User: This antibody Fv is designed against diphthine synthase (DPH5) from Nitrososphaerota. How does it sit?

Target: MHFTESDAINVLTKCLDKPSDNSSKIKNISVQMIEKYVPMVRKALEDIRPLYNDSKEFQEVFENAELYINDAENFLKQGKDETAVLSIGYADGLVDALRIAKGIDPKM

Starting design: VH: QVQLQQPGAELVKPGASVKLSCKASGYNFTRHSMNWVKQRPGQGLEWIGNIRTPLLLPNYNEKFKRKATLTVDTSSSTAYMQLSSLTSDDSAVYYCVRFSYSGYSLGYWGQGTLVTVSA VL: DIVMTQAAPSVSVTPGESVSISCRSSKSLVTSSGTIYLYWFLQRPGQSPQLLIYRVSNRYSGVPDRFSGSGSGTAFTLRISRVEAEDVGVYYCLQISFYPYTFGAGTKLELK

Co-folded model of the target and the binder:
């Protein structure tokens, strides 16, 4: 099960298209996505980390990914579901970029 | 290299607002968060909040939620903090800070802006 | 909010000797990744704080090896060996594991 770039774009689009008409649906999507994707993104980040062997060039990318993963968890606890979804989507994008840089397909 | 430039001082009247600036240089501003910290004279440090780039996601310490408003202008690499309804309790040095989460992401403090609210 | 407690408001040390500064958190600082974001800063008189130690035990670039950090969970220590005059100032611990980020009240290092 993968949270794709398309999934992140779809959630962002819904948030930007005046979610007042569908606010409860957006909240359900956000919670569902966070519960499913935070552990997956964190695992993917940790799985790719050894391939970079603590490269100084990429340490800021790993730090940003970890920061946004942690933020997603904290924003959800604060009830900031849309911000949590944005945070995990950004982190997933960084992990995908790290996988692509090593010749690994992020999600087929 | 990395620099966080803040004005040295601001003298303001009670009840007014002030907008503090923090101009960043020497790194990609759009990939790092900016934190703000308060230090009253002779006292410790308090975290006010941060704003993360590139998503521009502000987060506030609840204590400062109604006092401070954090914004950024990415085109000028400048972070701002507006303090409203100033009282003597707001007299302090205010730092902008980029915290380091690893040894490769350097941590930097601005020199601070001394805000004096004349009573 | 996580309360960071530095029990000693000040410590006095003879130059050349060693000192330890303690910091405790009101709850565990271990994040879901297992990382502990506990930091130590030095603020010399009239200056902004400077980073000494990040993530419990890692010395920041340019910090002398006479500074070391240790700890786990809720209890943390900054150790300074062979204290020099330039080490005078206020030492703060900071946690950024969980929002809101919180500082200890500081421990002033003075020379005898």
């Amino acid at each position: 099960m993968h949270f794709t770039e398309s999934d992140a774009i779809n959630v962002l689009t819904k948030c930007l298209d005046k979610p007042s008409d569908n606010s409860s649906k957006i909240k359900n999507i956000s919670v569902q996505m966070i519960e499913k994707y935070v552990p997956m993104v964190r695992k993917a980040l940790e799985d790719i980390r050894p391939l970079y062997n603590d490269s100084k060039e990429f340490q800021e990318v790993f730090e940003n990914a970890e920061l946004y993963i942690n933020d997603a968890e904290n924003f959800l606890k604060q009830g900031k579901d849309e911000t949590a979804v944005l945070s995990i989507g950004y982190a997933d994008g960084l992990v995908d970029a790290l996988r692509i840089a090593k010749g690994i397909d992020p999600k087929m | 290299q990395v620099q966080l430039q803040q004005p040295g001082a601001e003298l303001v009247k009670p009840g007014a607002s002030v907008k503090l600036s923090c101009k960043a240089s020497g790194y990609n501003f759009t990939r790092h968060s900016m934190n703000w910290v308060k230090q009253r004279p002779g006292q410790g440090l308090e975290w006010i909040g941060n704003i993360r780039t590139p998503l521009l996601l502000p987060n506030y310490n609840e204590k400062f939620k109604r006092k401070a408003t954090l914004t950024v202008d990415t085109s000028s690499s400048t972070a701002y903090m507006q303090l409203s309804s100033l009282t003597s309790d707001d007299s302090a040095v205010y730092y902008c800070v980029r915290f380091s989460y690893s040894g490769y992401s350097l941590g930097y403090w601005g020199q601070g802006t001394l805000v004096t609210v004349s009573a | 909010d996580i309360v960071m407690t530095q029990a000693a408001p000040s410590v006095s040390v003879t130059p050349g000797e060693s000192v330890s500064i303690s910091c405790r958190s009101s709850k565990s600082l271990v994040t879901s990744s297992g990382t502990i974001y506990l930091y130590w800063f030095l603020q010399r008189p009239g200056q902004s704080p400077q980073l000494l130690i990040y993530r419990v035990s890692n010395r920041y670039s340019g910090v002398p090896d006479r500074f070391s950090g240790s700890g786990s969970g809720t209890a943390f220590t900054l150790r300074i060996s062979r204290v020099e005059a330039e080490d005078v100032g206020v030492y703060y611990c900071l946690q950024i594991s969980f929002y809101p980020y919180t500082f200890g009240a500081g421990t002033k290092l003075e020379l005898k």

Expert: It lies across a largely helical surface. Heavy-chain loops cover the target's Glu60, Glu63, Leu67, Tyr68 and Asp71, while light-chain loops reach its Arg42, Glu73 and Asn74. Numbering is sequential along each chain; binder residues are marked heavy or light, and unmarked ones are the target's. All structures and binding effects here are computed and would need experiments to confirm them.

User: Heavy Tyr101, in CDR-H3, rests against Leu67. What does Y101I do?

Expert: It is expected to enhance affinity greatly, and this variant becomes the template. Isoleucine touches Glu63 and Glu66 as well as Leu67, and backbone hydrogen bonds appear in CDR-H2. A compact, branched side chain probably fits this helix more closely than a ring.

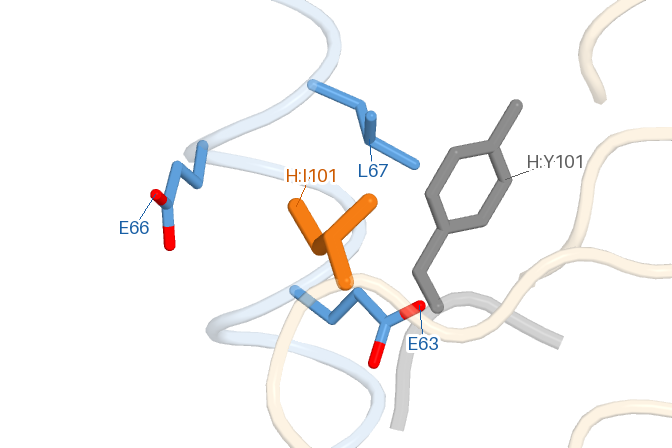
Heavy Y101I beside Glu63, Glu66 and Leu67, with the old side chain gray, the new one orange and target residues blue. Each close-up shows one of several predicted models, with close polar atoms joined by dashes; a bond that most other predictions lack is treated as absent in the text.

User: And light S32L+F98Y? In CDR-L1, light Ser32 hydrogen-bonds to Arg42 and Glu73; in CDR-L3, light Phe98 grazes Asn74 and Lys77.

Expert: The pair is predicted to stabilize the complex, so both substitutions join the template. Leucine nestles against Glu35, Val38 and Glu73, with a backbone hydrogen bond to Glu73. Tyrosine lies along Glu73, Asn74 and Lys77 and also hydrogen-bonds to Glu73. Either the added nonpolar contact or the hydroxyl could be responsible.

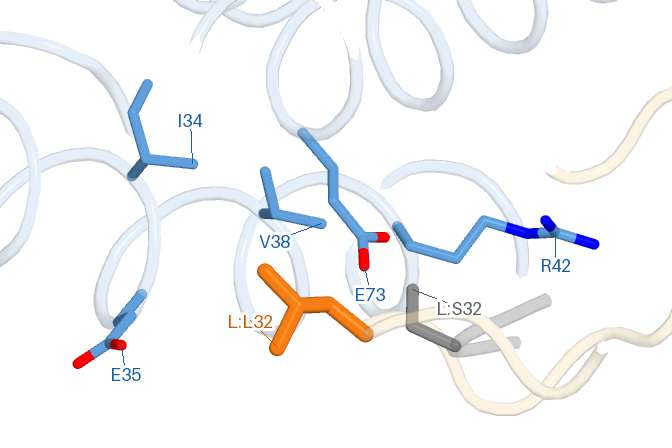
Light S32L with Ile34, Glu35, Val38, Arg42 and Glu73.

User: With both residues now meeting Glu73, what about light L32H+Y98Q?

Expert: A large reduction in affinity is expected. The binder shifts, histidine lies against Arg42, and glutamine finds no lasting partner. Losing the hold around Glu73 is a likely cause, though the substitutions' shares cannot be separated.

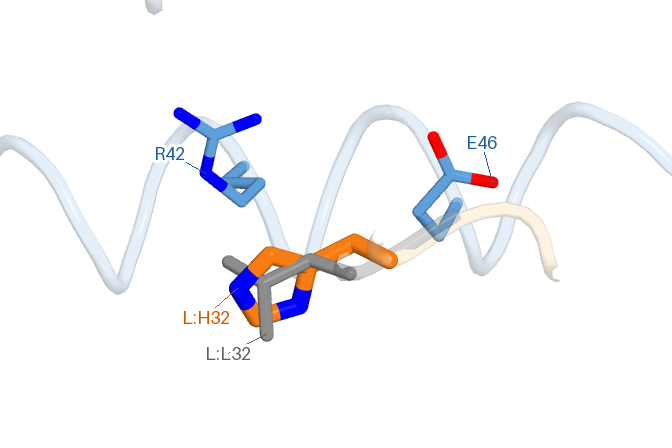
Light L32H near Arg42 and Glu46, with the old binder overlaid on the new pose.

User: Light Tyr98 spans Glu73, Asn74 and Lys77. How does Y98S fare alone?

Expert: It is predicted to destabilize the complex. Serine only brushes Asn74 and Lys77 and misses Glu73. A hydroxyl seems insufficient without the ring's reach and surface.

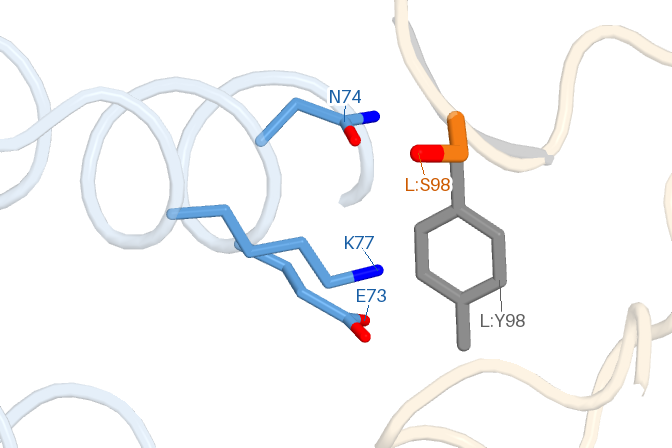
Light Y98S with Glu73, Asn74 and Lys77.

User: Heavy Ser33, in CDR-H1, has no consistent target contact. What about S33Q?

Expert: Predicted affinity is essentially unchanged, and the template stays. Glutamine reaches Leu67, but backbone hydrogen bonds from heavy Arg31 and Thr53 to Asn64 disappear, perhaps cancelling the gain.

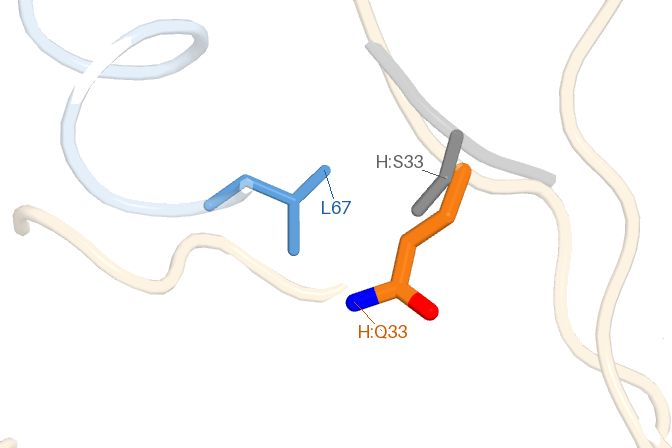
Heavy S33Q beside Leu67.

User: Consider heavy P54L+S102Y. Heavy Pro54, in CDR-H2, touches Tyr68 and Tyr90, and heavy Ser102 hydrogen-bonds to Glu63.

Expert: Together they are expected to reduce affinity. Tyrosine keeps a backbone bond to Glu63 and adds hydrogen bonds to Arg42 and Glu46, but leucine retains only Tyr90, and CDR-H2 loses backbone bonds to Asn64 and Tyr68. Either substitution might be unseating that loop.

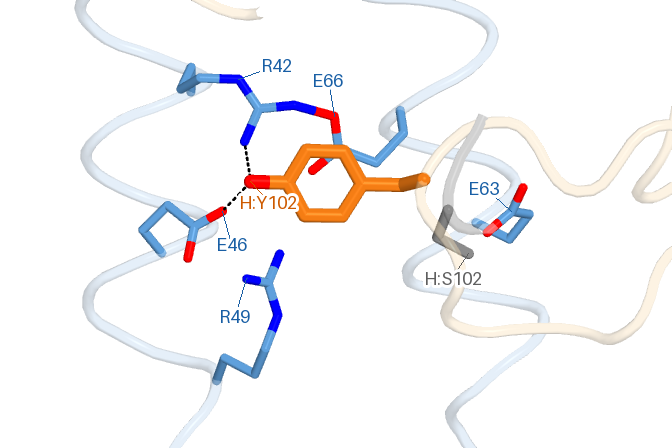
Heavy S102Y with Arg42, Glu46, Arg49, Glu63 and Glu66.

User: Light Tyr37 hydrogen-bonds to Arg42 and Glu66 and leans on Asn70. What happens with Y37Q?

Expert: The complex is predicted to be about as stable as before, so the template stands. Glutamine makes no persistent contact, while heavy Ser102 settles against Glu63 and Glu66, which may compensate.

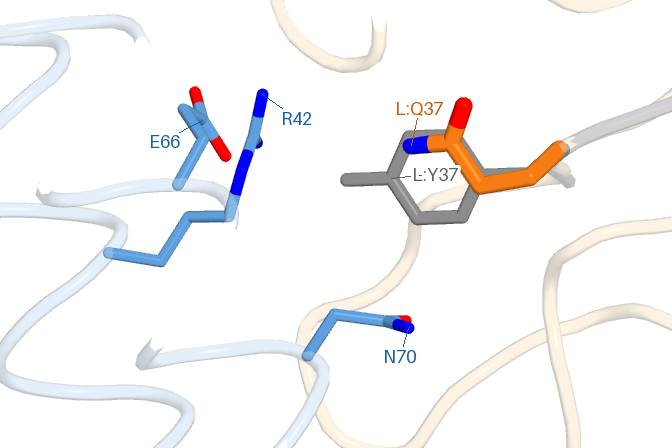
Light Y37Q with Arg42, Glu66 and Asn70.

User: What about Y98E, replacing the light-chain ring that meets Glu73, Asn74 and Lys77?

Expert: Affinity is expected to fall. Glutamate forms a salt bridge with Lys77 but gives up Glu73 and Asn74, and some heavy-chain contacts fade. An exposed charge pair apparently cannot replace the tyrosine's broader fit.

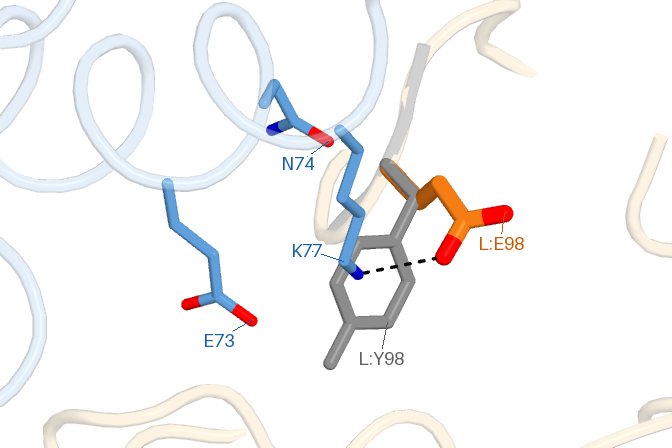
Light Y98E with Glu73, Asn74 and Lys77.

User: Heavy Arg52 lies against Leu67 and Tyr68 and salt-bridges to Asp71, while heavy Phe99 skims Glu63. What does R52V+F99Y do?

Expert: It is predicted to destabilize the complex severely, and no reliable binding arrangement emerges. Valine lacks the length and charge to pair with Asp71, a plausible cause, but the tyrosine may contribute too.

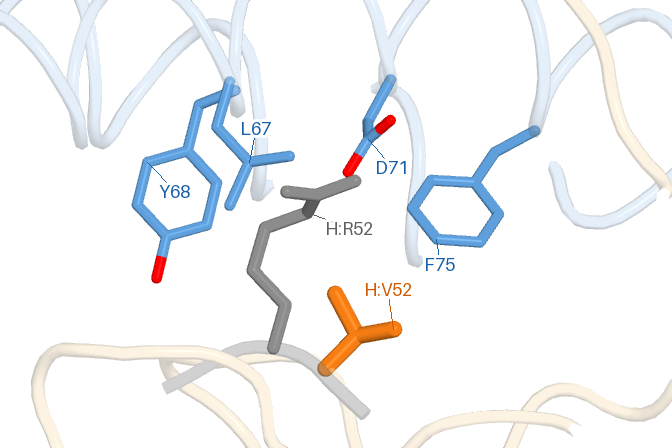
Heavy R52V with Leu67, Tyr68, Asp71 and Phe75.

User: And light T35R+Y37F? Light Thr35 hydrogen-bonds to Arg42, as light Tyr37 does to Arg42 and Glu66.

Expert: This variant is expected to reduce affinity. The new arginine forms salt bridges with Glu46 and Glu66 but presses against the positively charged Arg42. Phenylalanine keeps only Asn70. Since Y37Q loses the same tyrosine bonds at little predicted cost, repulsion is the likelier culprit, though it is not isolated.

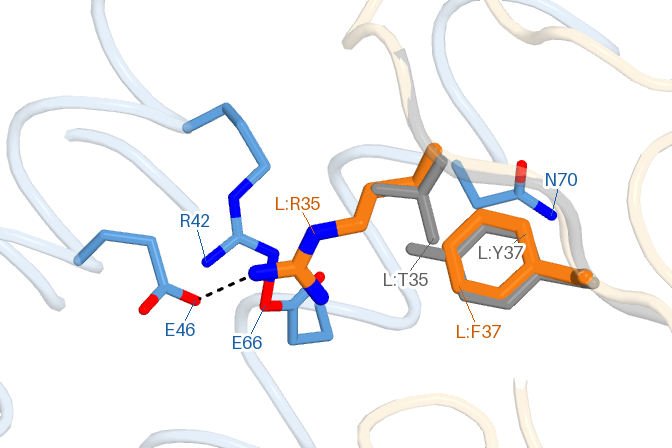
Light T35R+Y37F with Arg42, Glu46, Glu66 and Asn70.

User: Light Ser97 hydrogen-bonds through the backbone to Asn70 and Asn74. What about S97L?

Expert: The prediction is a strongly destabilized complex, with no dependable placement of the binder. Leucine's bulk may crowd the helix or distort CDR-L3, preventing the close approach those bonds require.

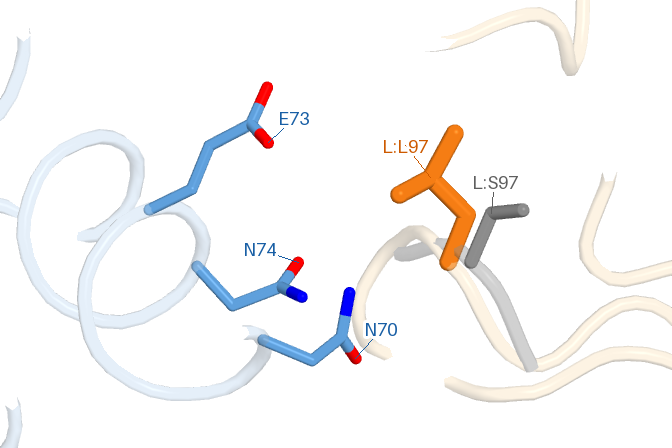
Light S97L near Asn70, Glu73 and Asn74, with the variant overlaid on the earlier design's pose.

User: Light Tyr99 touches and hydrogen-bonds to both Asp71 and Asn74. How does Y99W fare?

Expert: It is expected to enhance affinity and enters the template. Tryptophan loses the hydrogen bond to Asp71 but still touches it, keeps the backbone bond to Asn74, and extends to Phe75 and Gln78. The broader ring probably repays both that loss and a few lost heavy-chain contacts.

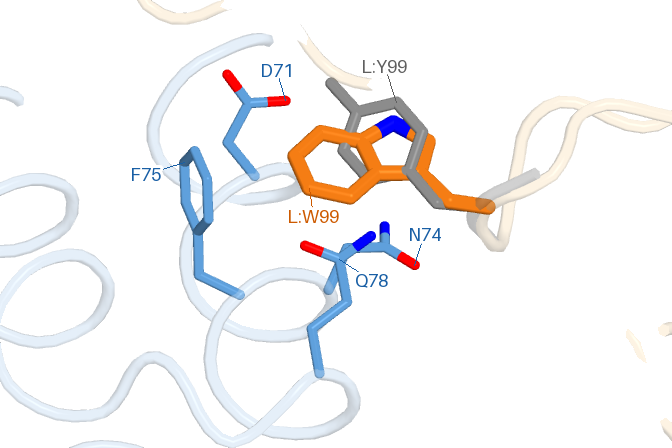
Light Y99W with Asp71, Asn74, Phe75 and Gln78.

User: Heavy Ser100 makes only glancing contact with Glu63. What does S100H do?

Expert: It is predicted to destabilize the complex. Histidine sits more fully against Glu63, so the contacts do not explain the result.

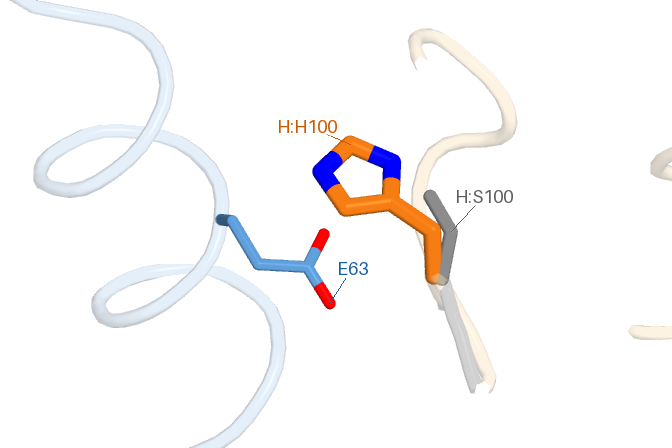
Heavy S100H beside Glu63.

User: What about light T35Q+Y37R, where both current residues hydrogen-bond to Arg42?

Expert: Affinity is expected to drop sharply, and the binder's position becomes uncertain. Placing arginine near Arg42 may again cause repulsion, although the glutamine's part is unknown.

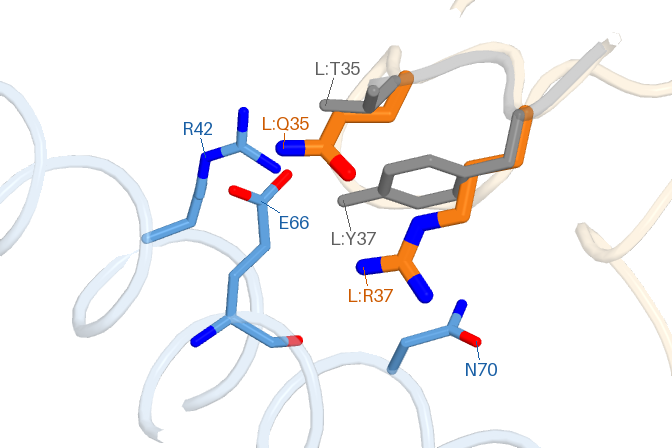
Light T35Q+Y37R near Arg42, Glu66 and Asn70, with the variant overlaid on the earlier design's pose.

User: Heavy Asn59 now hydrogen-bonds to Gln78. And N59T?

Expert: Expected affinity hardly moves, and the template is kept. Threonine loses the bond, while other heavy-chain residues gain contacts with Glu60, Tyr68 and Tyr90. The bond seems dispensable or readily offset.

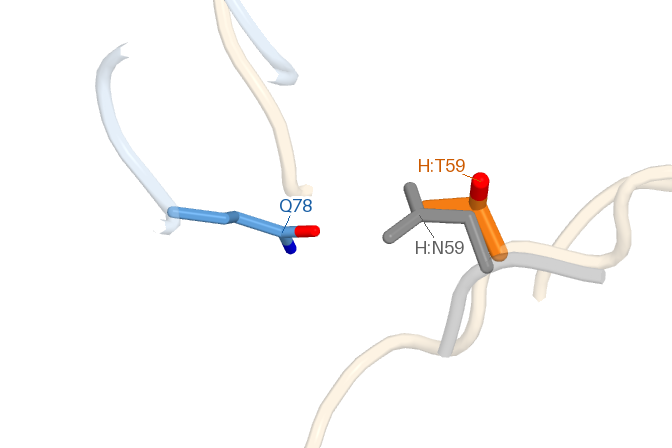
Heavy N59T beside Gln78.

User: Which design comes out best, and what does this target want?

Expert: The best carries heavy Y101I and light S32L+F98Y+Y99W. Its interface is modelled confidently, and it is expected to have much higher affinity than the starting design.

Final design: VH: QVQLQQPGAELVKPGASVKLSCKASGYNFTRHSMNWVKQRPGQGLEWIGNIRTPLLLPNYNEKFKRKATLTVDTSSSTAYMQLSSLTSDDSAVYYCVRFSISGYSLGYWGQGTLVTVSA VL: DIVMTQAAPSVSVTPGESVSISCRSSKSLVTLSGTIYLYWFLQRPGQSPQLLIYRVSNRYSGVPDRFSGSGSGTAFTLRISRVEAEDVGVYYCLQISYWPYTFGAGTKLELK

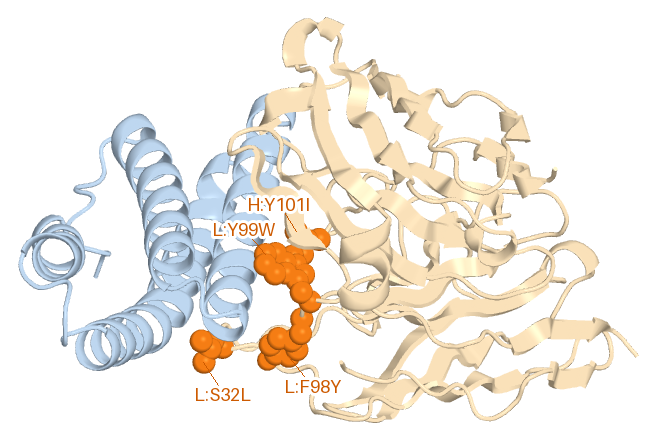
The final complex, with the target pale blue, the binder pale orange and side chains that differ from the start as orange spheres.

The predictions favor close coverage of the helix from Glu63 to Gln78: a branched hydrophobic residue at heavy 101 against Glu66 and Leu67, tyrosine at light 98 reaching Glu73 and Lys77, and a broad aromatic at light 99 over Asn74 and Phe75. Leucine at light 32, against Val38, accompanies these, though its separate contribution is unknown.

They also favor keeping serine at light 97 and heavy 100 and, on evidence from paired substitutions, heavy Arg52 opposite Asp71, heavy Pro54 by Tyr68 and heavy Ser102 beside Glu63. Heavy 33, heavy 59 and light 37 tolerate some neutral polar replacements. The predictions argue against bulk at light 97, losing the ring at light 98 and, more tentatively, adding positive charge beside Arg42.